The starting design was a 121-residue nanobody modelled against a bacterial RES domain-containing protein. It lay across a hydrophobic helical surface of the target, with CDR3 running alongside a strand near the target's C-terminus. All structures, and all verdicts on whether an edit helped, harmed or spared binding, were computed rather than measured.

Target sequence: MRTAWRIATDTPTYTADDPSGTGARITGGRWNRKGTPMVYAASSIALACLETLVHIGAGGLPLNRYLVRIDIPDDVWEAAGRLTAATAPIGWDAVPAGKVSLDAGEDWVAAGRSALLLVPSIVVPEEWNVLVNPAHAEAGRLGWGKVRRWVYDARYGGM

Starting nanobody: QVQLQESGGGLVQAGGSLRLSCAASGRINDDFIFGWFRQAPGTEREFVAAIIWSTGGAYYADSVKGRFTISIDKAKNTVYLQMNSLKPEDTAVYYCAAIDISGEEFVLIYWGQGTQVTVSS

Folding the sequences together gives this model.
């Protein structure tokens, strides 16, 4: 059993642990165009946390965030597609995200090759993000759950 | 409990360099992320750089990539920010943060008191 992690929010229409990929379907992402469901996860809690830090504004901490655990059967993990920073198509790391990474993610989903695609994190390219194709037949074997609220408690100078 | 003490701030000419230090006292574990944030007058505090204590995996805001380097010295419980090619826009109070993700109820953020960096043109 392997584990992937998200720090995600509840919305009026879907929960933080929603497995359907609705959030990314609405907004698009680095590896999916708007309209294509996909779930983005990190290979560790620390990576998930680090990936959220660039989006945190100055004073306000976001509400309704949760740490989400994704439990992955070993055989589903072993069947995953894998890209590394060395093997990913050139330009995958463009800012903003470009045709190269979008096409790679779209082609993987359309081909139905695996439930998971491991890709380099744009934040720490030596570490993986875990992409889930919710439409893949094996995606139903993943376990999803809110582990706890992701709530910051700020301390100053050890006080 | 974790206490953070920043040092190394000061006045520097544009194009110059400074090295900030953040010394941590108290219990540090592998579930910590250390970061640097900054705040200029009239702006919100913004992310600068962060590093995973256990792995050394580091991430940078776009505005500082290639100019700033975050690093750790576990023997001294210290996190550094090497700031090169400084610009007037880098002028801010720089805060060290220690983020403990091991808790069951809360993600604890320990903040330092900040150190002033002023880059003159």
């Amino acid at each position: 059993m392997r584990t992937a992690w998200r720090i995600a929010t509840d919305t009026p229409t879907y929960t933080a642990d929603d497995p359907s990929g609705t959030g990314a379907r609405i907004t698009g992402g680095r590896w999916n165009r708007k309209g294509t469901p996909m779930v983005y996860a990190a290979s560790s809690i620390a990576l998930a946390c680090l990936e959220t830090l660039v989006h945190i504004g100055a004073g306000g901490l976001p509400l309704n965030r949760y740490l989400v655990r994704i439990d992955i059967p070993d055989d589903v993990w072993e069947a995953a597609g894998r890209l590394t920073a060395a093997t990913a198509p050139i330009g995958w790391d463009a800012v903003p995200a470009g045709k190269v990474s979008l096409d790679a993610g779209e082609d993987w989903v359309a081909a139905g090759r695996s439930a998971l695609l491991l890709v380099p994190s744009i934040v720490v390219p030596e570490e993986w993000n875990v992409l889930v194709n919710p439409a893949h037949a094996e995606a139903g074997r993943l376990g999803w759950g809110k582990v706890r609220r992701w709530v910051y408690d700020a301390r100053y100078g050890g006080m | 409990q974790v206490q953070l003490q920043e040092s190394g701030g000061g006045l520097v000419q544009a194009g110059g360099s400074l090295r900030l230090s953040c010394a941590a006292s108290g219990r540090i574990n592998d579930d910590f992320i250390f970061g640097w944030f900054r705040q200029a007058p009239g702006t919100e505090r913004e992310f600068v750089a962060a590093i995973i204590w256990s792995t050394g995996g580091a991430y940078y805001a776009d505005s500082v990539k290639g100019r700033f380097t975050i690093s750790i010295d576990k023997a001294k419980n210290t996190v550094y920010l090497q700031m090169n090619s400084l610009k007037p826009e880098d002028t801010a109070v720089y805060y060290c943060a220690a983020i403990d993700i091991s808790g069951e109820e809360f993600v604890l953020i320990y903040w330092g008191q900040g150190t002033q960096v002023t880059v003159s043109s």

Residues are numbered sequentially along each chain, not by an antibody scheme. Binder residues I33, F47, I52, Y59, I99 and I101 covered the target helix from I45 to V54. Binder V107, I109 and W111 formed backbone hydrogen bonds with target V151, D153, R155 and G157, as neighboring strands do in a sheet. Each round edited the best design so far, called the parent sequence, and was compared with it.

In round 1, the I33Y variant was predicted to lose much of its affinity. In CDR1, I33 had rested against A46 and C49 of the target helix. No reliable pose emerged for the variant, possibly because the aromatic ring was too large for that space.

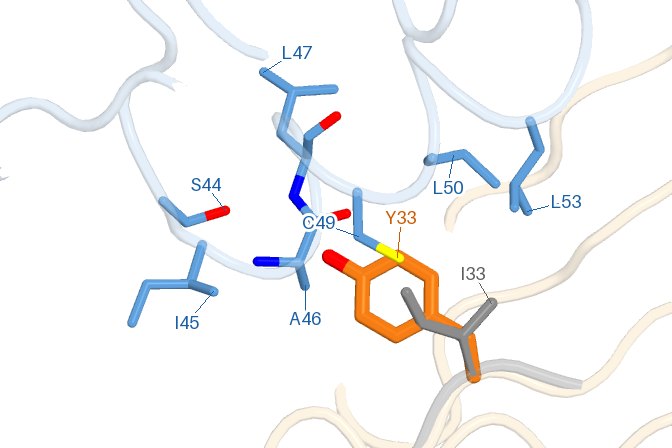
Binder I33->Y overlaid on the parent pose near target A46, C49 and L50, with the old side chain gray, the new one orange and target residues blue. These views use one predicted model apiece and draw its polar contacts as dashes; the discussion ignores those that don't recur across predictions.

In round 2, I101->D left the binder binding far less tightly in the model. This CDR3 isoleucine had contacted target I45, A46, C49 and W150, and the variant could not be placed with confidence. Burying a charge in so nonpolar a patch was probably costly.

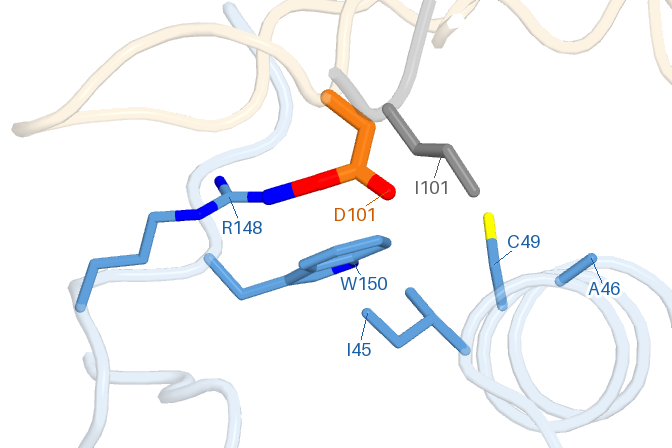
Binder I101->D beside target I45, A46, C49 and W150.

The round 3 variant, with A50->E, F106->P and V107->A, showed greatly reduced predicted binding and no dependable pose. Binder A50 had grazed target L50 and L53, while F106 lay against target V151 and D153, and V107 against W150 and Y152. A charge near the helix, a proline beside the paired strand or lost valine packing could each have been responsible.

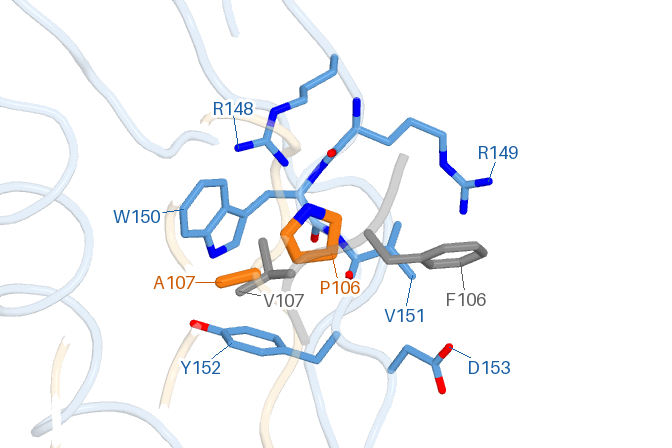
Binder F106->P and V107->A overlaid on the parent pose along target R148 to D153.

In round 4, I52->L, E104->R and I109->L together improved predicted binding. In CDR2, L52 kept the contacts with target A46 and L50, and in CDR3, R104 only brushed target R148, as the glutamate had. L109 retained its backbone bonds and its contact with target Y152 while also reaching L61, and binder Q1 gained a hydrogen bond to target R155. The added packing may have helped, but no edit was isolated. All three entered the parent sequence.

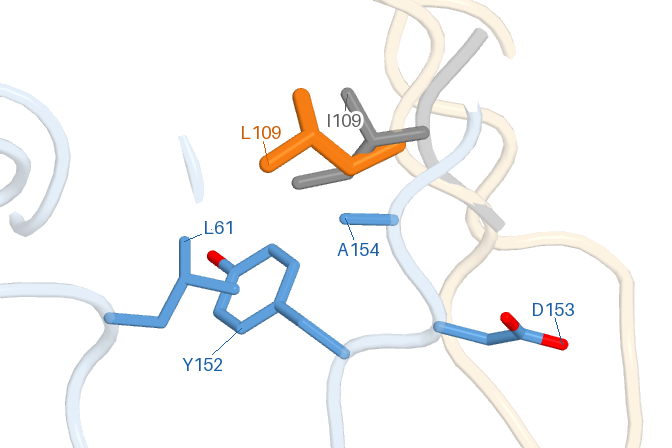
Binder I109->L beside target L61, Y152, D153 and A154.

Judged against this parent sequence, L108->K in round 5 conferred diminished computed binding. The leucine had lain on target D153, whereas the lysine lay on Y156. Neighboring binder L109 lost its contact with target Y152 and its backbone bond to R155, suggesting that disturbed strand pairing outweighed new contacts farther along.

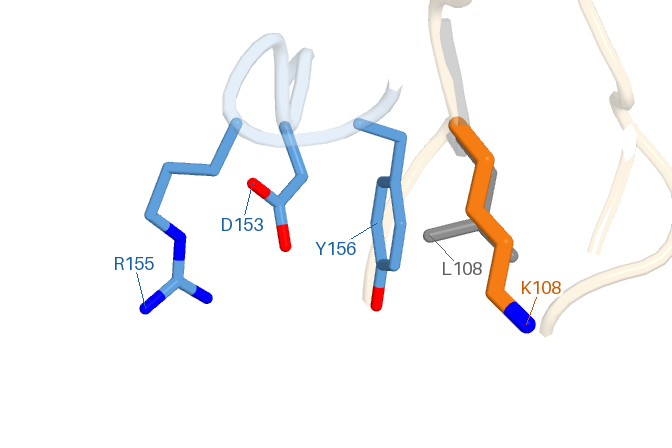
Binder L108->K beside target D153, R155 and Y156.

For I101->L, R104->E and L109->I in round 6, the predicted verdict was strongly unfavorable. L101 touched the same target residues as isoleucine, and position 104 stayed peripheral. I109 gave up target L61, and binder Q1 lost its bond to target R155. These modest differences did not fully explain so large a drop.

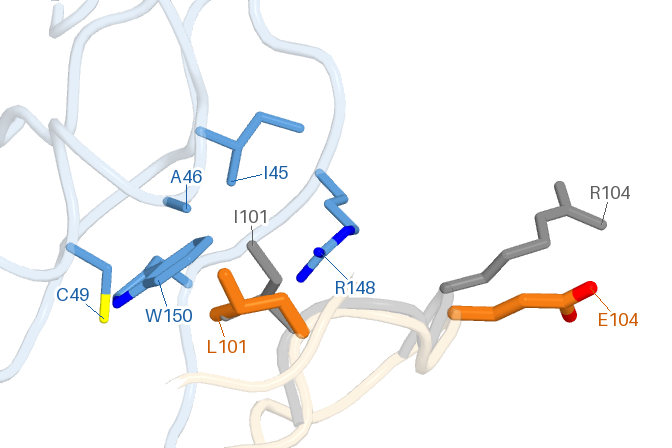
Binder I101->L and R104->E near target I45, C49, R148 and W150.

In round 7, the Y110->P variant suffered a large loss of predicted affinity. At the end of CDR3, the tyrosine had leaned on target R155. Proline touched target D153, R155 and Y156, but the binder shifted, separating its F47 from target L53. Proline's constrained backbone probably suited this extended segment poorly.

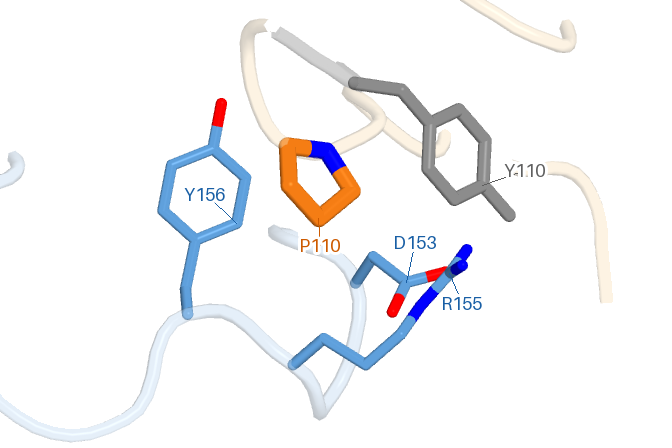
Binder Y110->P near target D153, R155 and Y156, with the parent overlaid on the variant's pose.

In round 8, I101->V, L109->P and Y110->P were expected to leave the binder holding the target much less tightly. V101 fell short of target W150, neither proline kept a consistent contact, and the pose moved. Proline lacks an amide hydrogen, so P109 could not have reproduced the full pairing with target D153 and R155, although its share of the loss was not separated.

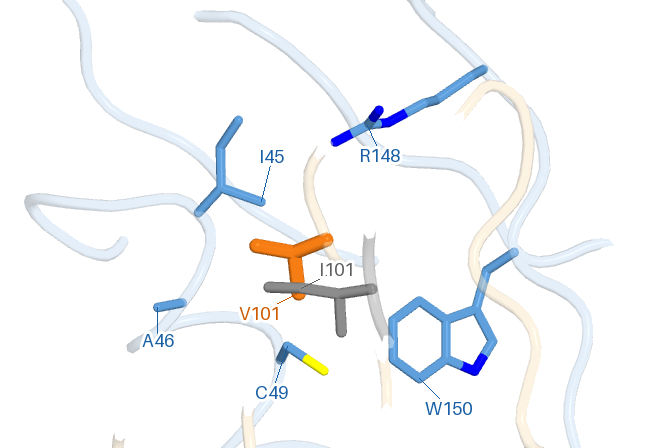
Binder I101->V beside target I45, A46, C49 and W150.

The I99->F variant of round 9 showed sharply reduced binding in the model. Near the start of CDR3, I99 had sat against target L53. The variant had no well-defined placement, which may mean that a rigid ring did not fit against the helix.

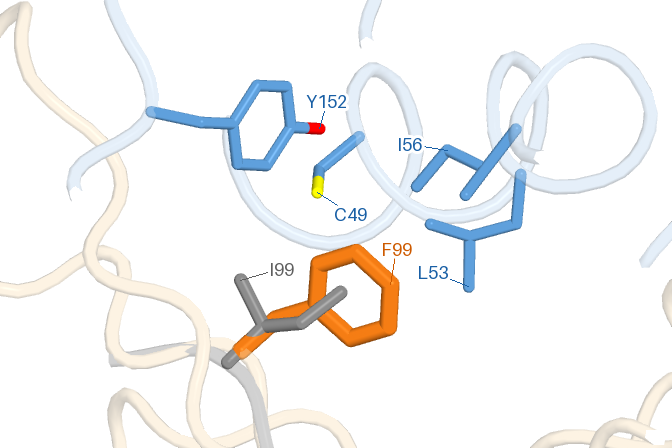
Binder I99->F overlaid on the parent pose near target C49, L53, I56 and Y152.

In round 10, G103->S greatly weakened predicted binding. Serine kept the backbone hydrogen bond to target R148, but binder Q1 and W111 lost their bonds to target R155, and W111 came away from Y156. Glycine may allow a CDR3 turn that keeps the following strand aligned.

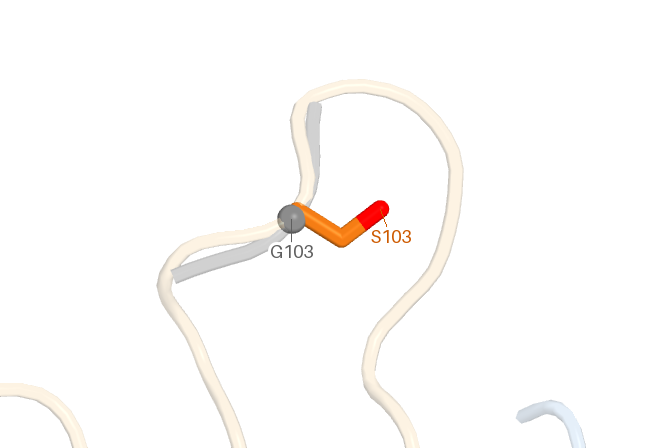
Binder G103->S, with no target residue close enough to be drawn.

Relative to the parent sequence, L52->M, R104->V and L109->I in round 11 conferred much poorer computed binding. M52 added a contact with target E127, V104 remained marginal, and I109 kept target L61 and Y152 while adding A154. Only the bond from binder Q1 to target R155 disappeared, so the contacts offered little explanation.

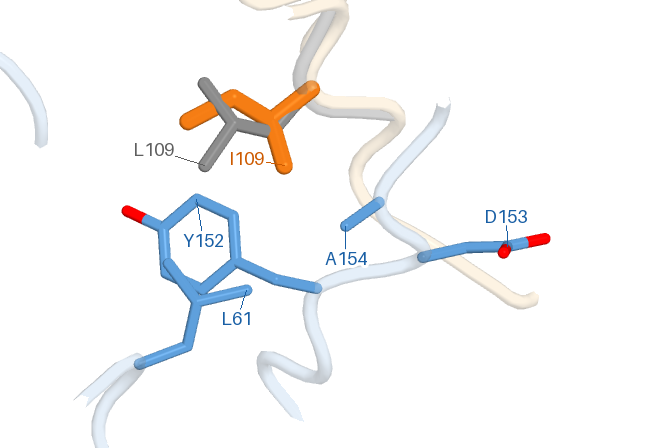
Binder L109->I beside target L61, Y152, D153 and A154.

For L109->R in round 12, the modelled verdict was highly unfavorable. Arginine still touched target Y152 but lost L61 and the backbone bonds to D153 and R155. Binder Q1, Y110 and W111 also let go of target R155. A long, charged side chain in this hydrophobic site apparently pried the strands apart.

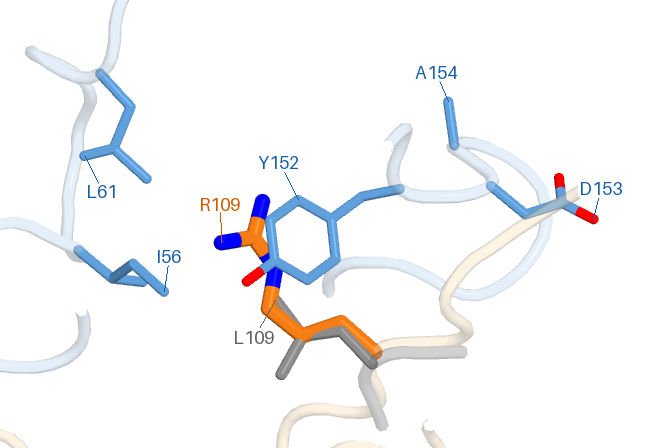
Binder L109->R among target I56, L61, Y152 and A154.

In round 13, the variant with I101->L, R104->T and L109->I lost a great deal of predicted affinity. L101 no longer reached target I45, T104 scarcely met R148, and I109 kept its strand pairing. As in round 6, leucine may have fitted position 101 poorly, but both variants also gave up R104 and L109, leaving the cause open.

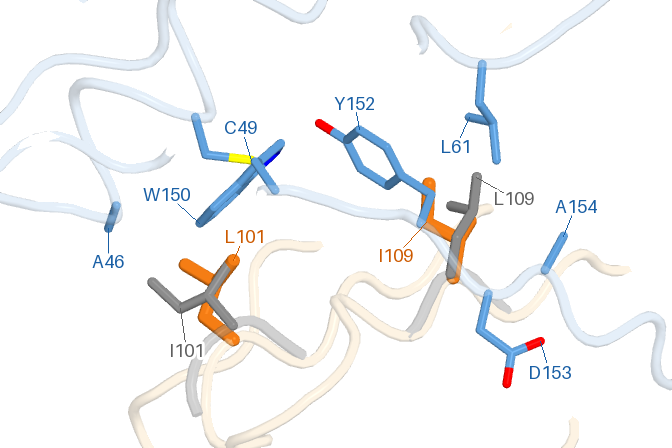
Binder L109->I and I101->L near target A46, C49, L61, W150 and Y152.

In round 14, T55->K, R104->E and Y110->W left the binder less tightly bound in the prediction. Like threonine before it, K55 in CDR2 only skimmed target E127. E104 made a backbone hydrogen bond to target R148, and W110 took the tyrosine's place on R155. These contacts did not account for the decline.

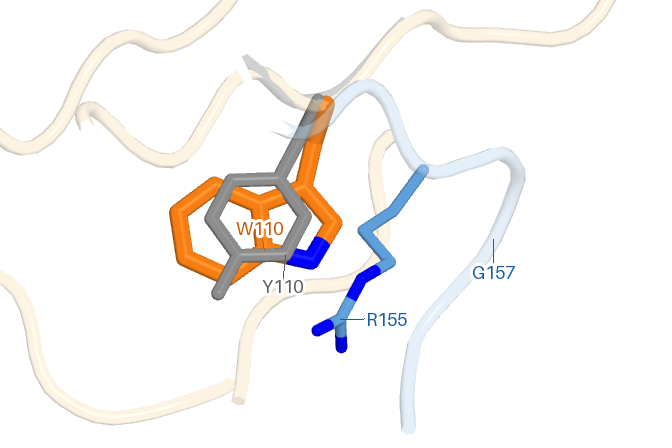
Binder Y110->W beside target R155 and G157.

The Y59->A variant of round 15 showed improved predicted binding. This CDR2 tyrosine had contacted target L50, V54 and V123, and alanine kept L50 and V123. Elsewhere, binder T55 gained a hydrogen bond to target E127, and L109 reached target A154. Removing the ring may have let the binder settle more closely. The edit joined the parent sequence.

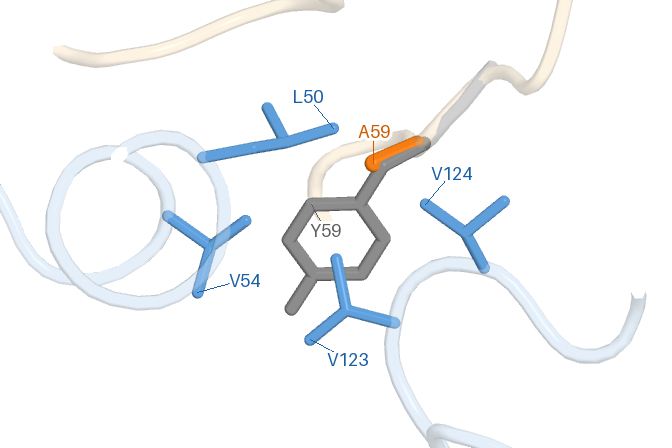
Binder Y59->A beside target L50, V54, V123 and V124.

In round 16, I33->L had essentially no effect on computed binding. Leucine kept target A46 and C49 and added L50, while binder framework residue E44 lost its hold on the target loop at A58 and G59. The site seemed to tolerate another aliphatic side chain of the same size, unlike the larger tyrosine. The parent sequence retained I33.

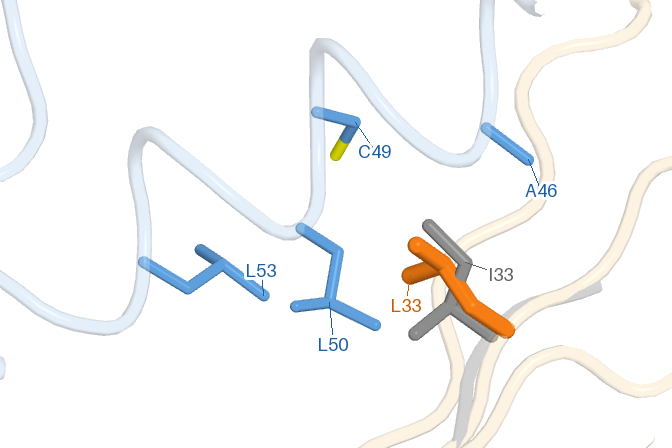
Binder I33->L beside target A46, C49, L50 and L53.

Compared with the parent sequence, A58->T, F106->T and L109->I in round 17 conferred weaker predicted binding. Binder position 58 stayed at the fringe of target V123 and V124. T106 lost the phenylalanine's contact with target V151, and I109 lost A154. Thinner hydrophobic cover along the strand was a plausible cause, though the edits were not tested separately.

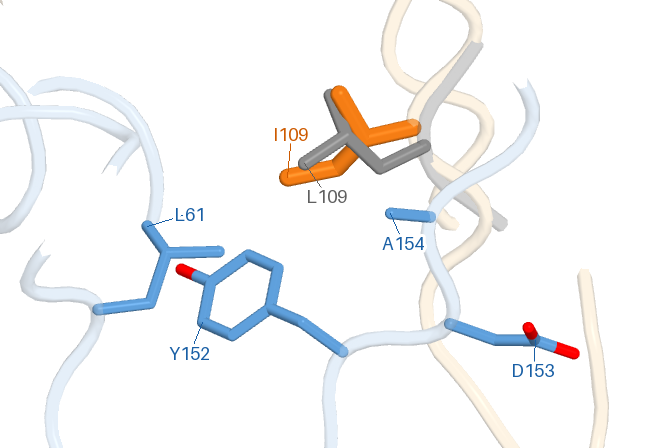
Binder L109->I near target L61 and Y152 to A154.

For I101->P in round 18, the computed verdict was favorable. Proline kept target I45, C49 and W150, gave up A46, and made a backbone hydrogen bond to R148. Binder I33 and T55 gained packing against target L50 and E127, respectively, although framework E44 and F47 lost contacts. The nonpolar ring may have steadied the loop while still covering the hydrophobic patch. The edit was kept.

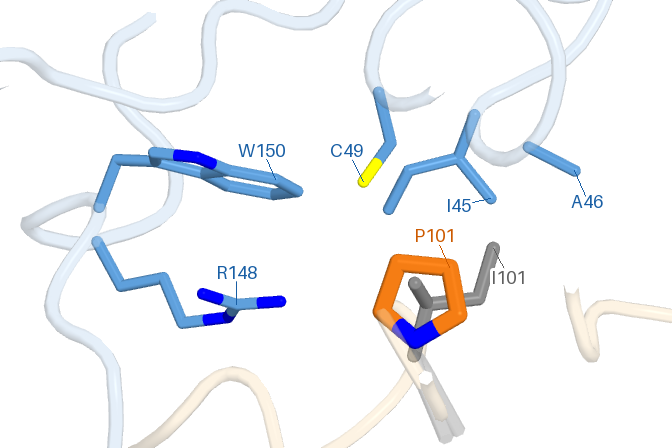
Binder I101->P beside target I45, C49, R148 and W150.

The best design overall carried I52->L, Y59->A, I101->P, E104->R and I109->L. It was predicted to bind far better than the starting design, and its interface was modelled with confidence.

Final sequence: QVQLQESGGGLVQAGGSLRLSCAASGRINDDFIFGWFRQAPGTEREFVAAILWSTGGAAYADSVKGRFTISIDKAKNTVYLQMNSLKPEDTAVYYCAAIDPSGREFVLLYWGQGTQVTVSS

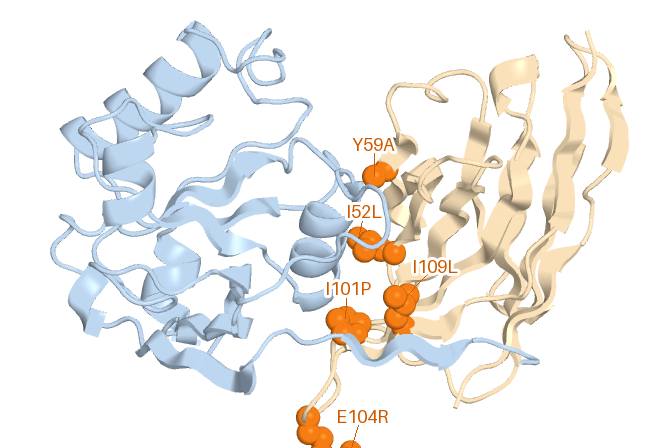
The whole final complex, with the target pale blue, the binder pale orange and side chains that differ from the start as orange spheres.

Against this target, the predictions favored a binder that covered the helix with compact nonpolar side chains. That meant isoleucine or leucine at binder position 33, isoleucine at 99, alanine at 59 and proline at 101, alongside a leucine at 52 that was never tested alone. Aromatic rings at 33 or 99 and a negative charge at 101 were strongly disfavored, and at 59 the smaller residue did better despite touching less of the target.

The predictions also favored intact backbone pairing from binder V107, L109 and W111 to the target segment from V151 to G157. The best design supported it with glycine at 103, aromatic residues at 106 and 110, and leucines at 108 and 109. The edits to avoid there were positive charges at 108 or 109, serine at 103 and proline within the paired strand, even though proline helped in the preceding loop. Every variant that replaced R104 or returned position 109 to isoleucine fared worse, but always alongside other edits, so the predictions supported keeping R104 and L109 without establishing what each contributed.